Nanobody substitutions against an AraC/XylS-type helix-turn-helix protein

The target was an HTH araC/xylS-type domain-containing protein from Actinomycetes.

Target sequence: MLAAALHTSESTLFGRFKQATSMTPMQYLKRLRLGEARHRMVILGESAAQAARTVGYRSASHFSRDYRAVYGAPPATDATRSRTHLRQMAPALTDSGGDQPTSP

Starting nanobody, numbered sequentially rather than by an antibody scheme: QVQLQESGGGLVQPGGSLRLSCAASGFTIGSYDMYWVRQAPEKGLEWVSTILPFTDYAYYKDSVKGRFTVSRDNAKNTLYLQMNSLKPEDAAQYYCATFPGPGSGLPAYRGQGTQVTVSS

Backbone model:
Amino acid sequence: MLAAALHTSESTLFGRFKQATSMTPMQYLKRLRLGEARHRMVILGESAAQAARTVGYRSASHFSRDYRAVYGAPPATDATRSRTHLRQMAPALTDSGGDQPTSP
Amino acid sequence: QVQLQESGGGLVQPGGSLRLSCAASGFTIGSYDMYWVRQAPEKGLEWVSTILPFTDYAYYKDSVKGRFTVSRDNAKNTLYLQMNSLKPEDAAQYYCATFPGPGSGLPAYRGQGTQVTVSS
């Protein structure tokens, strides 16, 4: 009964949602979870393990696989690189073309 | 090639509103995490807002939550920051930025920025 109701509703929901977003509801939810996890690691400073648990992953390997499929790198690797990019966008004397003077 | 160009800054009184724009070229803005960051004179870069790819789901720094709204127009390939109820502490140079993953083929970028000044 629950599966049948979900199947019927899921089919209708998928059609309408995909037209509006170009994603199924499940793809959208996965993107939201992974996006929130990335935000937590890069902006809020959480570990990959903390972020994974918070967004509903019970398995670190499952999280890493899903994360890599979306972001192209393991979670911790991407978070470290992304935090570095945020730091390197901090003010320099001049910023033209992505190079920046070193400021001790 | 890849460029981000911010505009829409200016002088506004406390409590006023501005809408910043970030026009992107050389990549599809809706396919990447996009950020608004800001910098006041002699301060470090401060994160303001994030908008997720393929969605309108967004995150905000606590001090701007409820006052600022990030959005994008995929047809114009442009990111927006609607800023309402502006306060003196919001005065800063505002930048849009992206930090794509290593497999994306797109390096990290930010624009030149646009100045927001809030004076009583």

All structures and outcomes here were computed predictions, and none was checked by experiment.

1. The variant p.Tyr32His + p.Leu52Trp + p.Tyr57Val + p.Phe99Gly came out behind the starting design in the prediction. In CDR2, Trp52 reached beyond target Gly35 to Arg38, His39 and Val42. In CDR3, however, Gly99 gave up phenylalanine's packing against target His85, Leu86 and Met89 and its backbone hydrogen bond to Arg38. The pose shifted, and these losses may have outweighed the gains. The starting design remained the template.

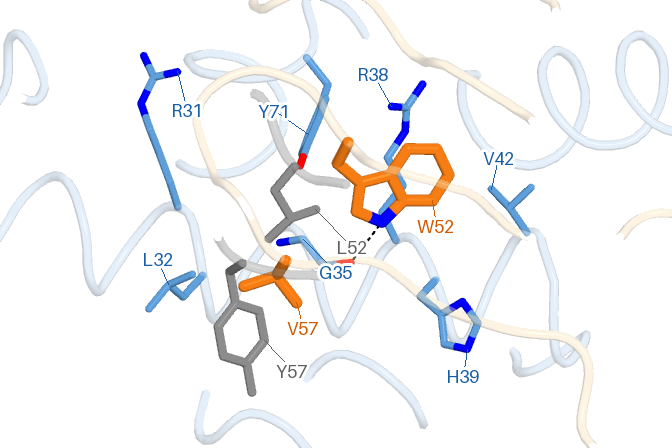
Substitutions p.Leu52Trp + p.Tyr57Val, with old side chains gray, new ones orange, and target residues including Leu32, Gly35 and His39 blue. The close-ups each come from a single predicted structure, whose polar contacts are dashed; a bond that most other predictions lack is treated as absent in the text.

2. With p.Asp33Glu + p.Pro53Ala + p.Pro107Lys, the predicted effect was positive. Glu33 in CDR1 kept aspartate's hydrogen bond and packing with target Tyr71 and added a salt bridge to Arg38, plausibly through its longer reach. Ala53 only grazed target Arg31 and Lys107 had no stable partner, making the salt bridge the likeliest explanation, though it was not isolated. This variant became the template.

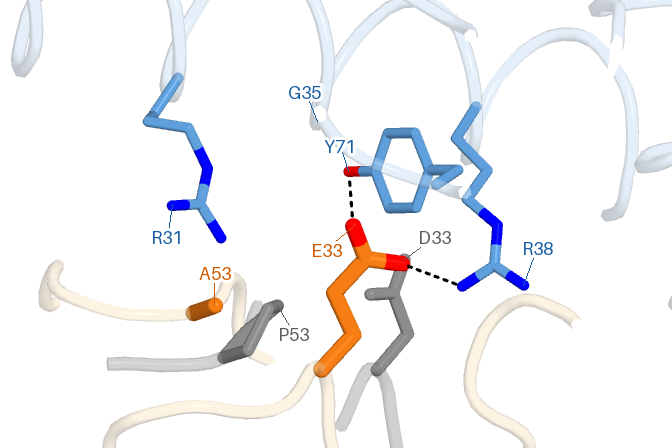
Substitutions p.Asp33Glu + p.Pro53Ala with target Arg31, Arg38 and Tyr71.

3. The combination p.Glu33Arg + p.Phe54Tyr + p.Thr55Asn + p.Phe99Tyr came out far behind in the prediction. It could not be placed reliably on the target, so its contacts were unknown. Arginine in place of the acid paired with target Arg38 could have caused repulsion, but the other substitutions may also have contributed.

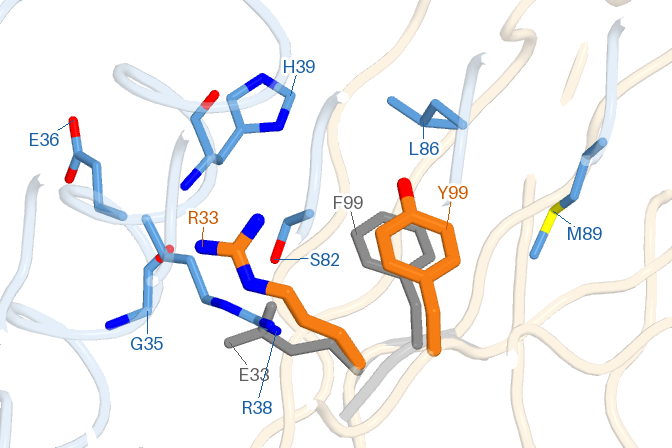
Substitutions p.Phe99Tyr + p.Glu33Arg, laid onto the template's pose, with target Arg38, Leu86 and Met89.

4. For p.Glu33Trp + p.Leu52Ala + p.Thr55Val + p.Tyr59Leu, the predicted effect was negative. Trp33 lay against target Leu32, Gly35 and Glu36 in a shifted pose, abandoning the polar bonds to Arg38 and Tyr71. CDR2 also gave up packing: Ala52 with target Gly35, Val55 with target Leu32, and Leu59 with target Glu36.

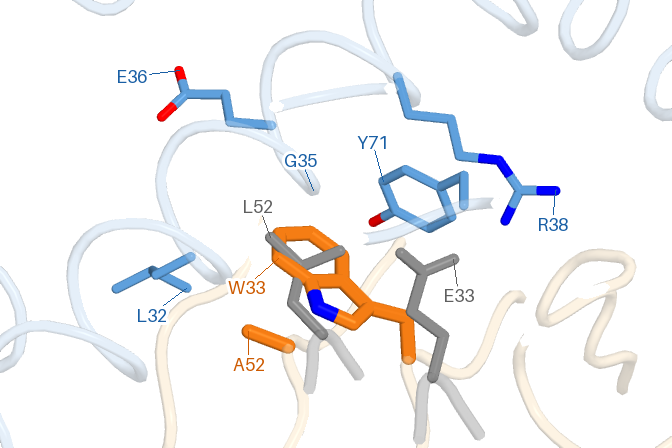
Substitutions p.Glu33Trp + p.Leu52Ala with target Leu32, Gly35 and Arg38.

5. The prediction put p.Glu33Thr + p.Leu52Met + p.Phe99Tyr + p.Gly103Leu far behind. Short, neutral Thr33 lost the bonds to target Arg38 and Tyr71. Tyr99 rested against target Ser82 and His85, without phenylalanine's Leu86 and Met89 contacts or its backbone bond to Arg38. Loosening the hold on that arginine may have helped move the pose.

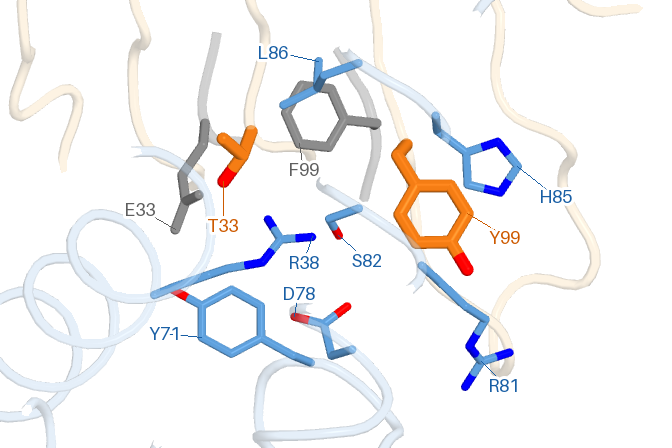
Substitutions p.Phe99Tyr + p.Glu33Thr with target Arg38, Ser82 and His85.

6. The pair p.Glu33Met + p.Tyr59Lys had a strongly negative predicted effect. Lys59 gained a salt bridge to target Glu36, while Met33 traded glutamate's polar bonds for packing against target Gly35, Arg38 and His39. The pose moved, and the new charge pair apparently could not make up for the loss of the glutamate and the tyrosine ring.

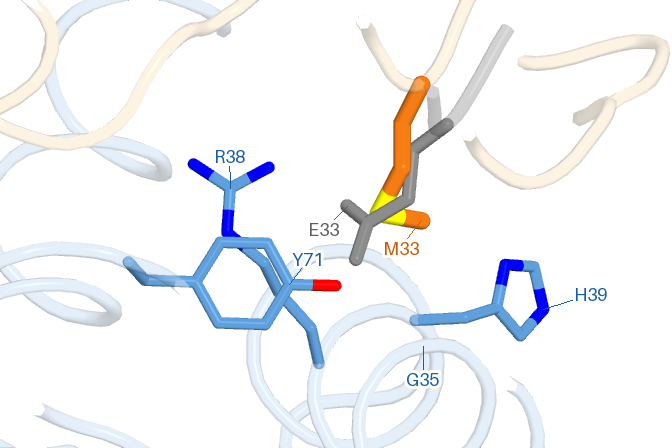
Substitution p.Glu33Met with target Gly35, Arg38, His39 and Tyr71.

7. The variant p.Glu33Ala + p.Gly103Glu + p.Tyr109Arg came out about level in the prediction and was not kept. Ala33 lost the contacts with target Arg38 and Tyr71, but Glu103 settled against target Val70 and Tyr71, and the backbone of binder Phe54 bonded to target Tyr28. Such gains may have compensated, so the salt bridge did not appear indispensable.

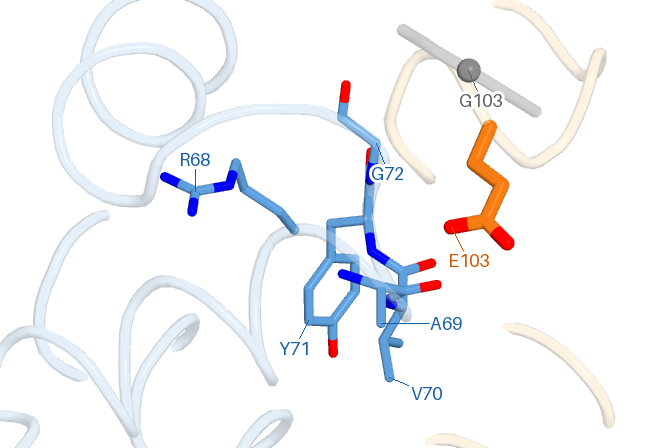
Substitution p.Gly103Glu with target Val70, Tyr71 and Gly72.

8. With p.Leu52Phe + p.Phe54Asn + p.Ala108Ser + p.Tyr109Thr, the design fell far behind in the prediction. Phe52 added contact with target Leu32, and Ser108 hydrogen-bonded to target His85. However, Asn54 lost the ring's packing against target Met23 and Arg31, and binder Thr55 left target Leu32. Disturbed CDR2 packing was a possible cause, though the contacts hardly explained so large a drop.

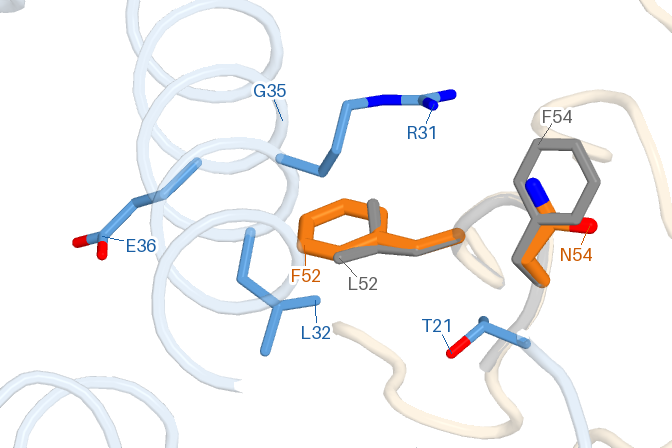
Substitutions p.Phe54Asn + p.Leu52Phe, with the old binder laid onto the new pose, near target Arg31, Leu32 and Gly35.

9. The pair p.Thr55Val + p.Pro102Glu came out ahead in the prediction. Valine, similar in size to threonine but nonpolar, kept the contacts with target Tyr28 and Leu32 and added Met23, suiting this hydrophobic patch. Glu102 formed a salt bridge with target Arg81, which proline had merely rested against. In the shifted pose, binder Tyr59 hydrogen-bonded to target Glu36, and binder Gly103 made a backbone bond with target Gly72. Both substitutions entered the template.

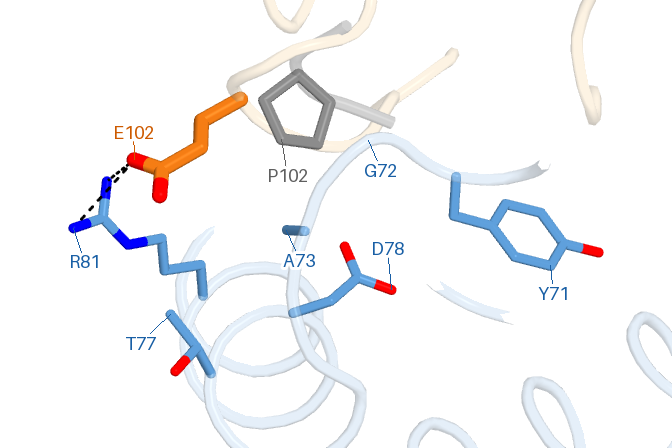
Substitution p.Pro102Glu with target Ala73, Asp78 and Arg81.

10. The predicted effect of p.Leu52Asp + p.Thr98Asn + p.Ala108Lys was strongly negative. Leucine had covered target Gly35, whereas Asp52 only brushed that part of the helix, and a charge without a partner there was probably costly. Asn98 made no lasting contact, and Lys108 still lay against target His85. Hydrogen bonds to target Gly72 and the Glu36 side chain also disappeared.

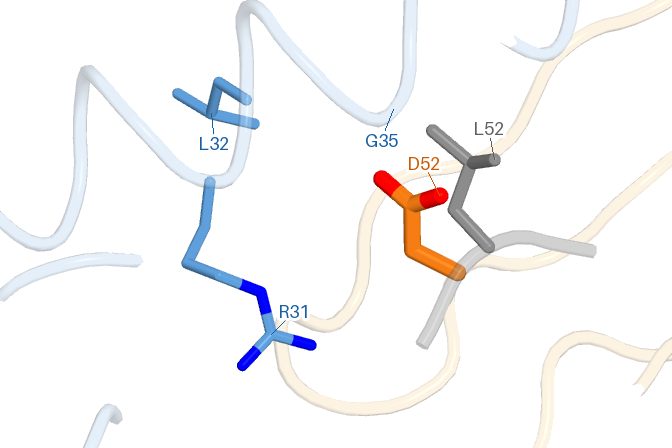
Substitution p.Leu52Asp with target Arg31, Leu32 and Gly35.

11. For p.Phe99Leu + p.Gly101Tyr, the predicted effect was roughly neutral. Leu99 preserved the backbone bond to target Arg38 and the His85 contact, exchanging Met89 for Leu86, while Tyr101 leaned on target Tyr71. Binder Tyr59 lost its hydrogen bonds to target Glu36, perhaps cancelling the gains. The template was unchanged.

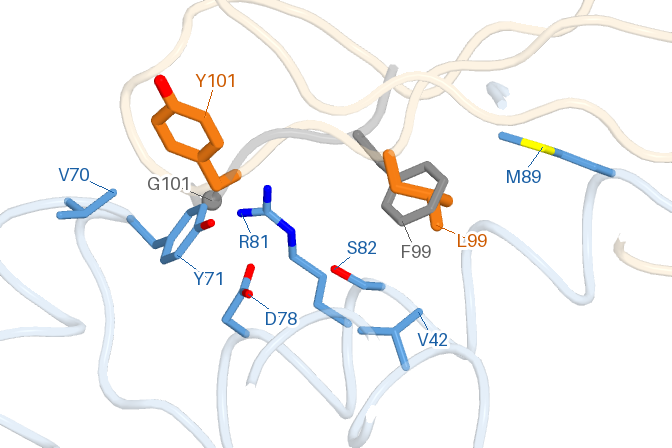
Substitutions p.Phe99Leu + p.Gly101Tyr with target Tyr71, Ser82 and Met89.

12. The variant p.Phe54Arg + p.Tyr59Ser + p.Ala97Asp + p.Gly103Ser came out behind in the prediction. Arg54 put a positive charge near target Arg31, where phenylalanine had packed, and Ser59 seemed too short to hold target Glu36 and His39. Asp97 gained a hydrogen bond to target His85, but the shifted pose lost backbone bonds to target Arg38 and Gly72.

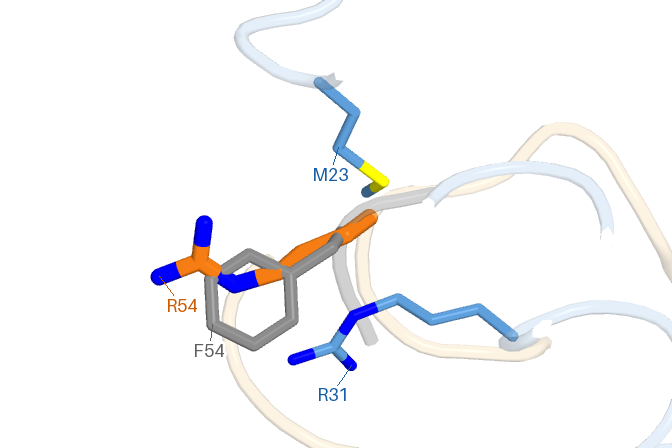
Substitution p.Phe54Arg with target Met23 and Arg31.

13. The prediction placed p.Glu33Asp + p.Phe99Leu + p.Gly101Tyr about even with the template, which stayed in place. Asp33 retained the salt bridge to target Arg38 but let go of Tyr71, which binder Tyr101 now contacted. Leu99 behaved as in variant 11. The shorter acid therefore seemed adequate in this setting.

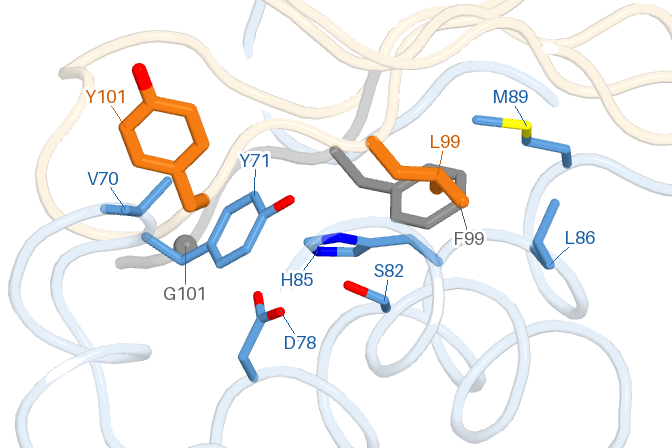
Substitutions p.Phe99Leu + p.Gly101Tyr with target Tyr71, His85 and Leu86.

14. With p.Gly101Tyr + p.Ala108Gly, the predicted effect was negative. Tyr101 met target Arg38 and Tyr71, but removing the methyl group at binder position 108 left little contact with target His85. The pose shifted, and bonds to the backbones of target Glu36 and Gly72 were lost. Glycine may also have loosened CDR3.

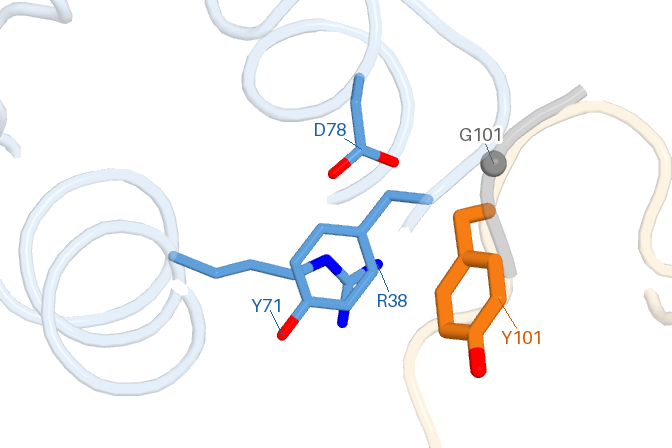
Substitution p.Gly101Tyr with target Arg38, Tyr71 and Asp78.

15. The combination p.Leu52Phe + p.Tyr57Val + p.Phe99Gly + p.Gly101Tyr came out far behind in the prediction. Phe52 and Val57 maintained contact with target Gly35 and Leu32, respectively, and Tyr101 reached target Tyr71. Gly99, however, lost all stable contact and the pose moved. As in variant 1, this suggested that binder position 99 needed a hydrophobic side chain.

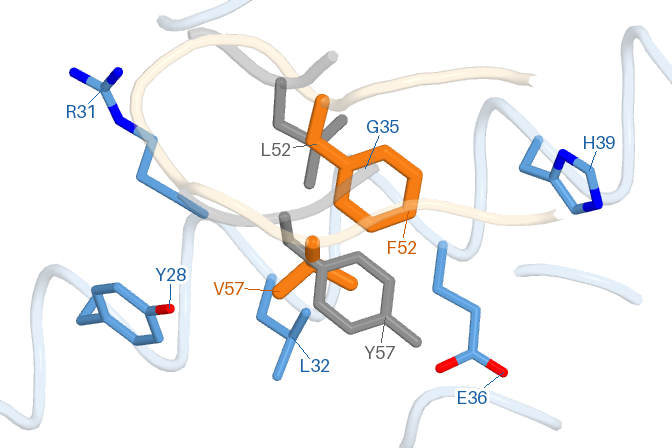
Substitutions p.Leu52Phe + p.Tyr57Val with target Leu32, Gly35 and Glu36.

16. The pair p.Tyr35His + p.Phe54Leu left the prediction essentially unchanged and was not carried forward. Binder His35 only skimmed target Arg38, as tyrosine had, and Leu54 took over the packing against target Arg31. An aromatic ring at binder position 54 thus appeared unnecessary.

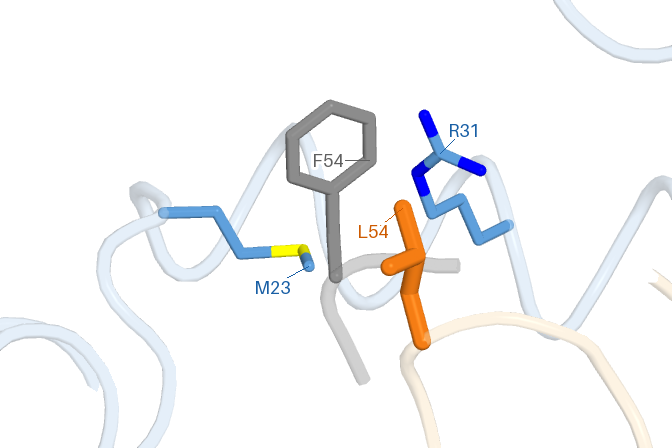
Substitution p.Phe54Leu with target Met23 and Arg31.

17. For p.Phe54Gly + p.Phe99Leu + p.Gly101Tyr + p.Ala108Ser, the predicted effect was positive. Where glycine had made only glancing contact, Tyr101 nestled among target Tyr71, Ala73, Asp78 and Arg81 and hydrogen-bonded to Asp78. Leu99 lost the backbone bond to target Arg38 but lay along Ser82, Leu86 and Met89. Ser108 added a hydrogen bond to target His85, and binder Leu106 reached target Arg81 and Ser82. Gly54 gave up most contact with target Arg31. Since the substitutions at 99 and 101 had been neutral in variant 11, Gly54, Ser108 or both probably let CDR3 seat differently. All four entered the template.

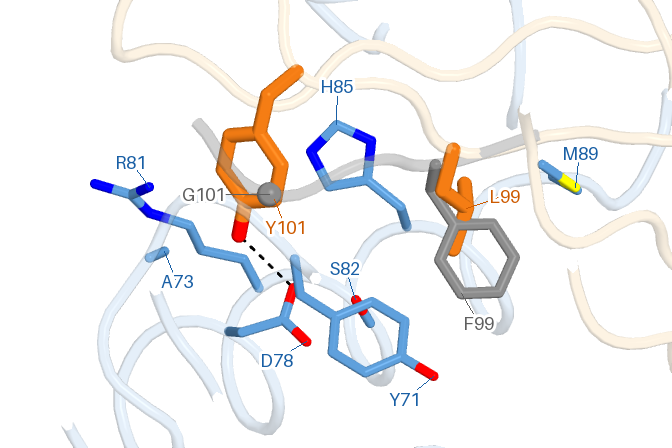
Substitutions p.Phe99Leu + p.Gly101Tyr with target Tyr71, Asp78, Arg81 and Met89.

18. The prediction put p.Val55Tyr + p.Leu99Val far behind. Tyr55 kept target Tyr28 and reached Arg16 but left Met23, Arg31 and Leu32, suggesting that it was too bulky for valine's site. Val99 regained the backbone bond to target Arg38 but lost Met89. The pose shifted, breaking the hydrogen bonds from binder Tyr35 to target Arg38 and from binder Asp56 to target Tyr28.

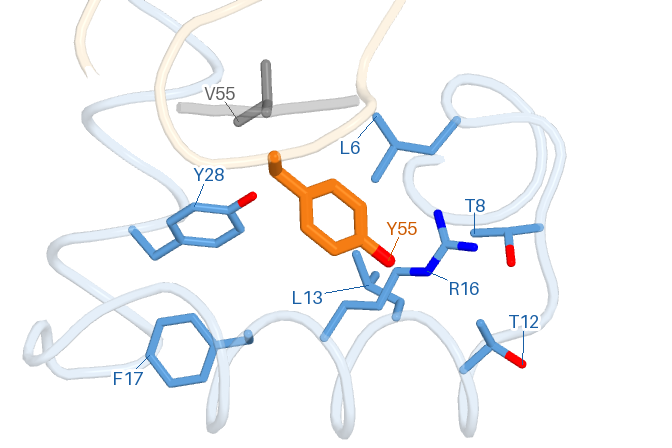
Substitution p.Val55Tyr with target Arg16, Phe17 and Tyr28.

19. The variant p.Tyr59Ser + p.Tyr101Leu + p.Leu106Phe had a strongly negative predicted effect. Ser59 lost the bonds to target Glu36 and most contact with His39. Leu101, lacking a ring and hydroxyl, retained only target Tyr71. Phe106 made no stable contact where leucine had covered target Arg81, Ser82 and His85. Any of these losses could have contributed.

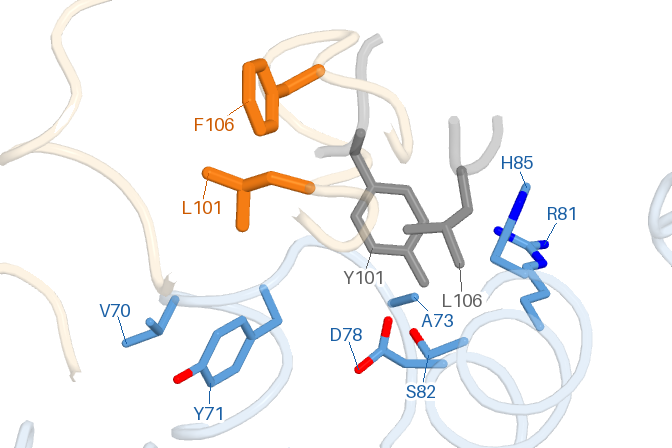
Substitutions p.Tyr101Leu + p.Leu106Phe with target Tyr71, Asp78, Arg81 and His85.

The best design overall was variant 17, which came out far ahead of the start in the prediction and had a confidently modelled interface. It carried p.Asp33Glu + p.Pro53Ala + p.Phe54Gly + p.Thr55Val + p.Phe99Leu + p.Gly101Tyr + p.Pro102Glu + p.Pro107Lys + p.Ala108Ser.

Final sequence: QVQLQESGGGLVQPGGSLRLSCAASGFTIGSYEMYWVRQAPEKGLEWVSTILAGVDYAYYKDSVKGRFTVSRDNAKNTLYLQMNSLKPEDAAQYYCATLPYEGSGLKSYRGQGTQVTVSS

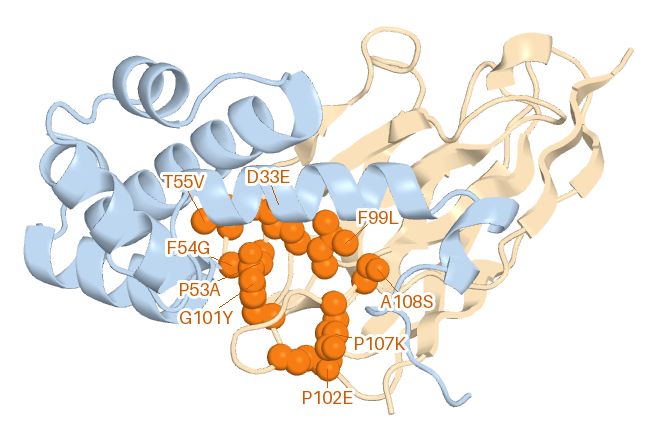
The whole final complex, with the target pale blue, the binder pale orange and side chains that differ from the start as orange spheres.

Because substitutions always came in groups, the preferences at single positions were inferred. In CDR1, the predictions favored an acid at binder position 33, facing target Arg38 and Tyr71, although alanine was tolerated alongside new contacts elsewhere. In CDR2, they favored moderately sized nonpolar side chains, with Leu52 over target Gly35 and Val55 in the target's Met23, Tyr28 and Leu32 patch. Tyr59 supplied both packing and hydrogen bonds at target Glu36.

In CDR3, the predictions favored leucine or phenylalanine at 99, together with Leu106, along the target helix running from Arg81 to Met89. Tyr101 bonded to target Asp78 and Ser108 to target His85, but both also appeared in variants that fell behind, so their value seemed to depend on context. Framework residues completed the interface, with Trp47 at target His39 and Ile43, and Leu45 and Arg110 at target Met89.

The predictions argued against replacing binder Leu52 or Tyr59, and against glycine or tyrosine at 99, a bulky ring at 55, and positive charges near target Arg31 or Arg38. They favored new contacts that left most of the existing interface intact, since a fresh salt bridge or hydrogen bond often failed to offset losses elsewhere.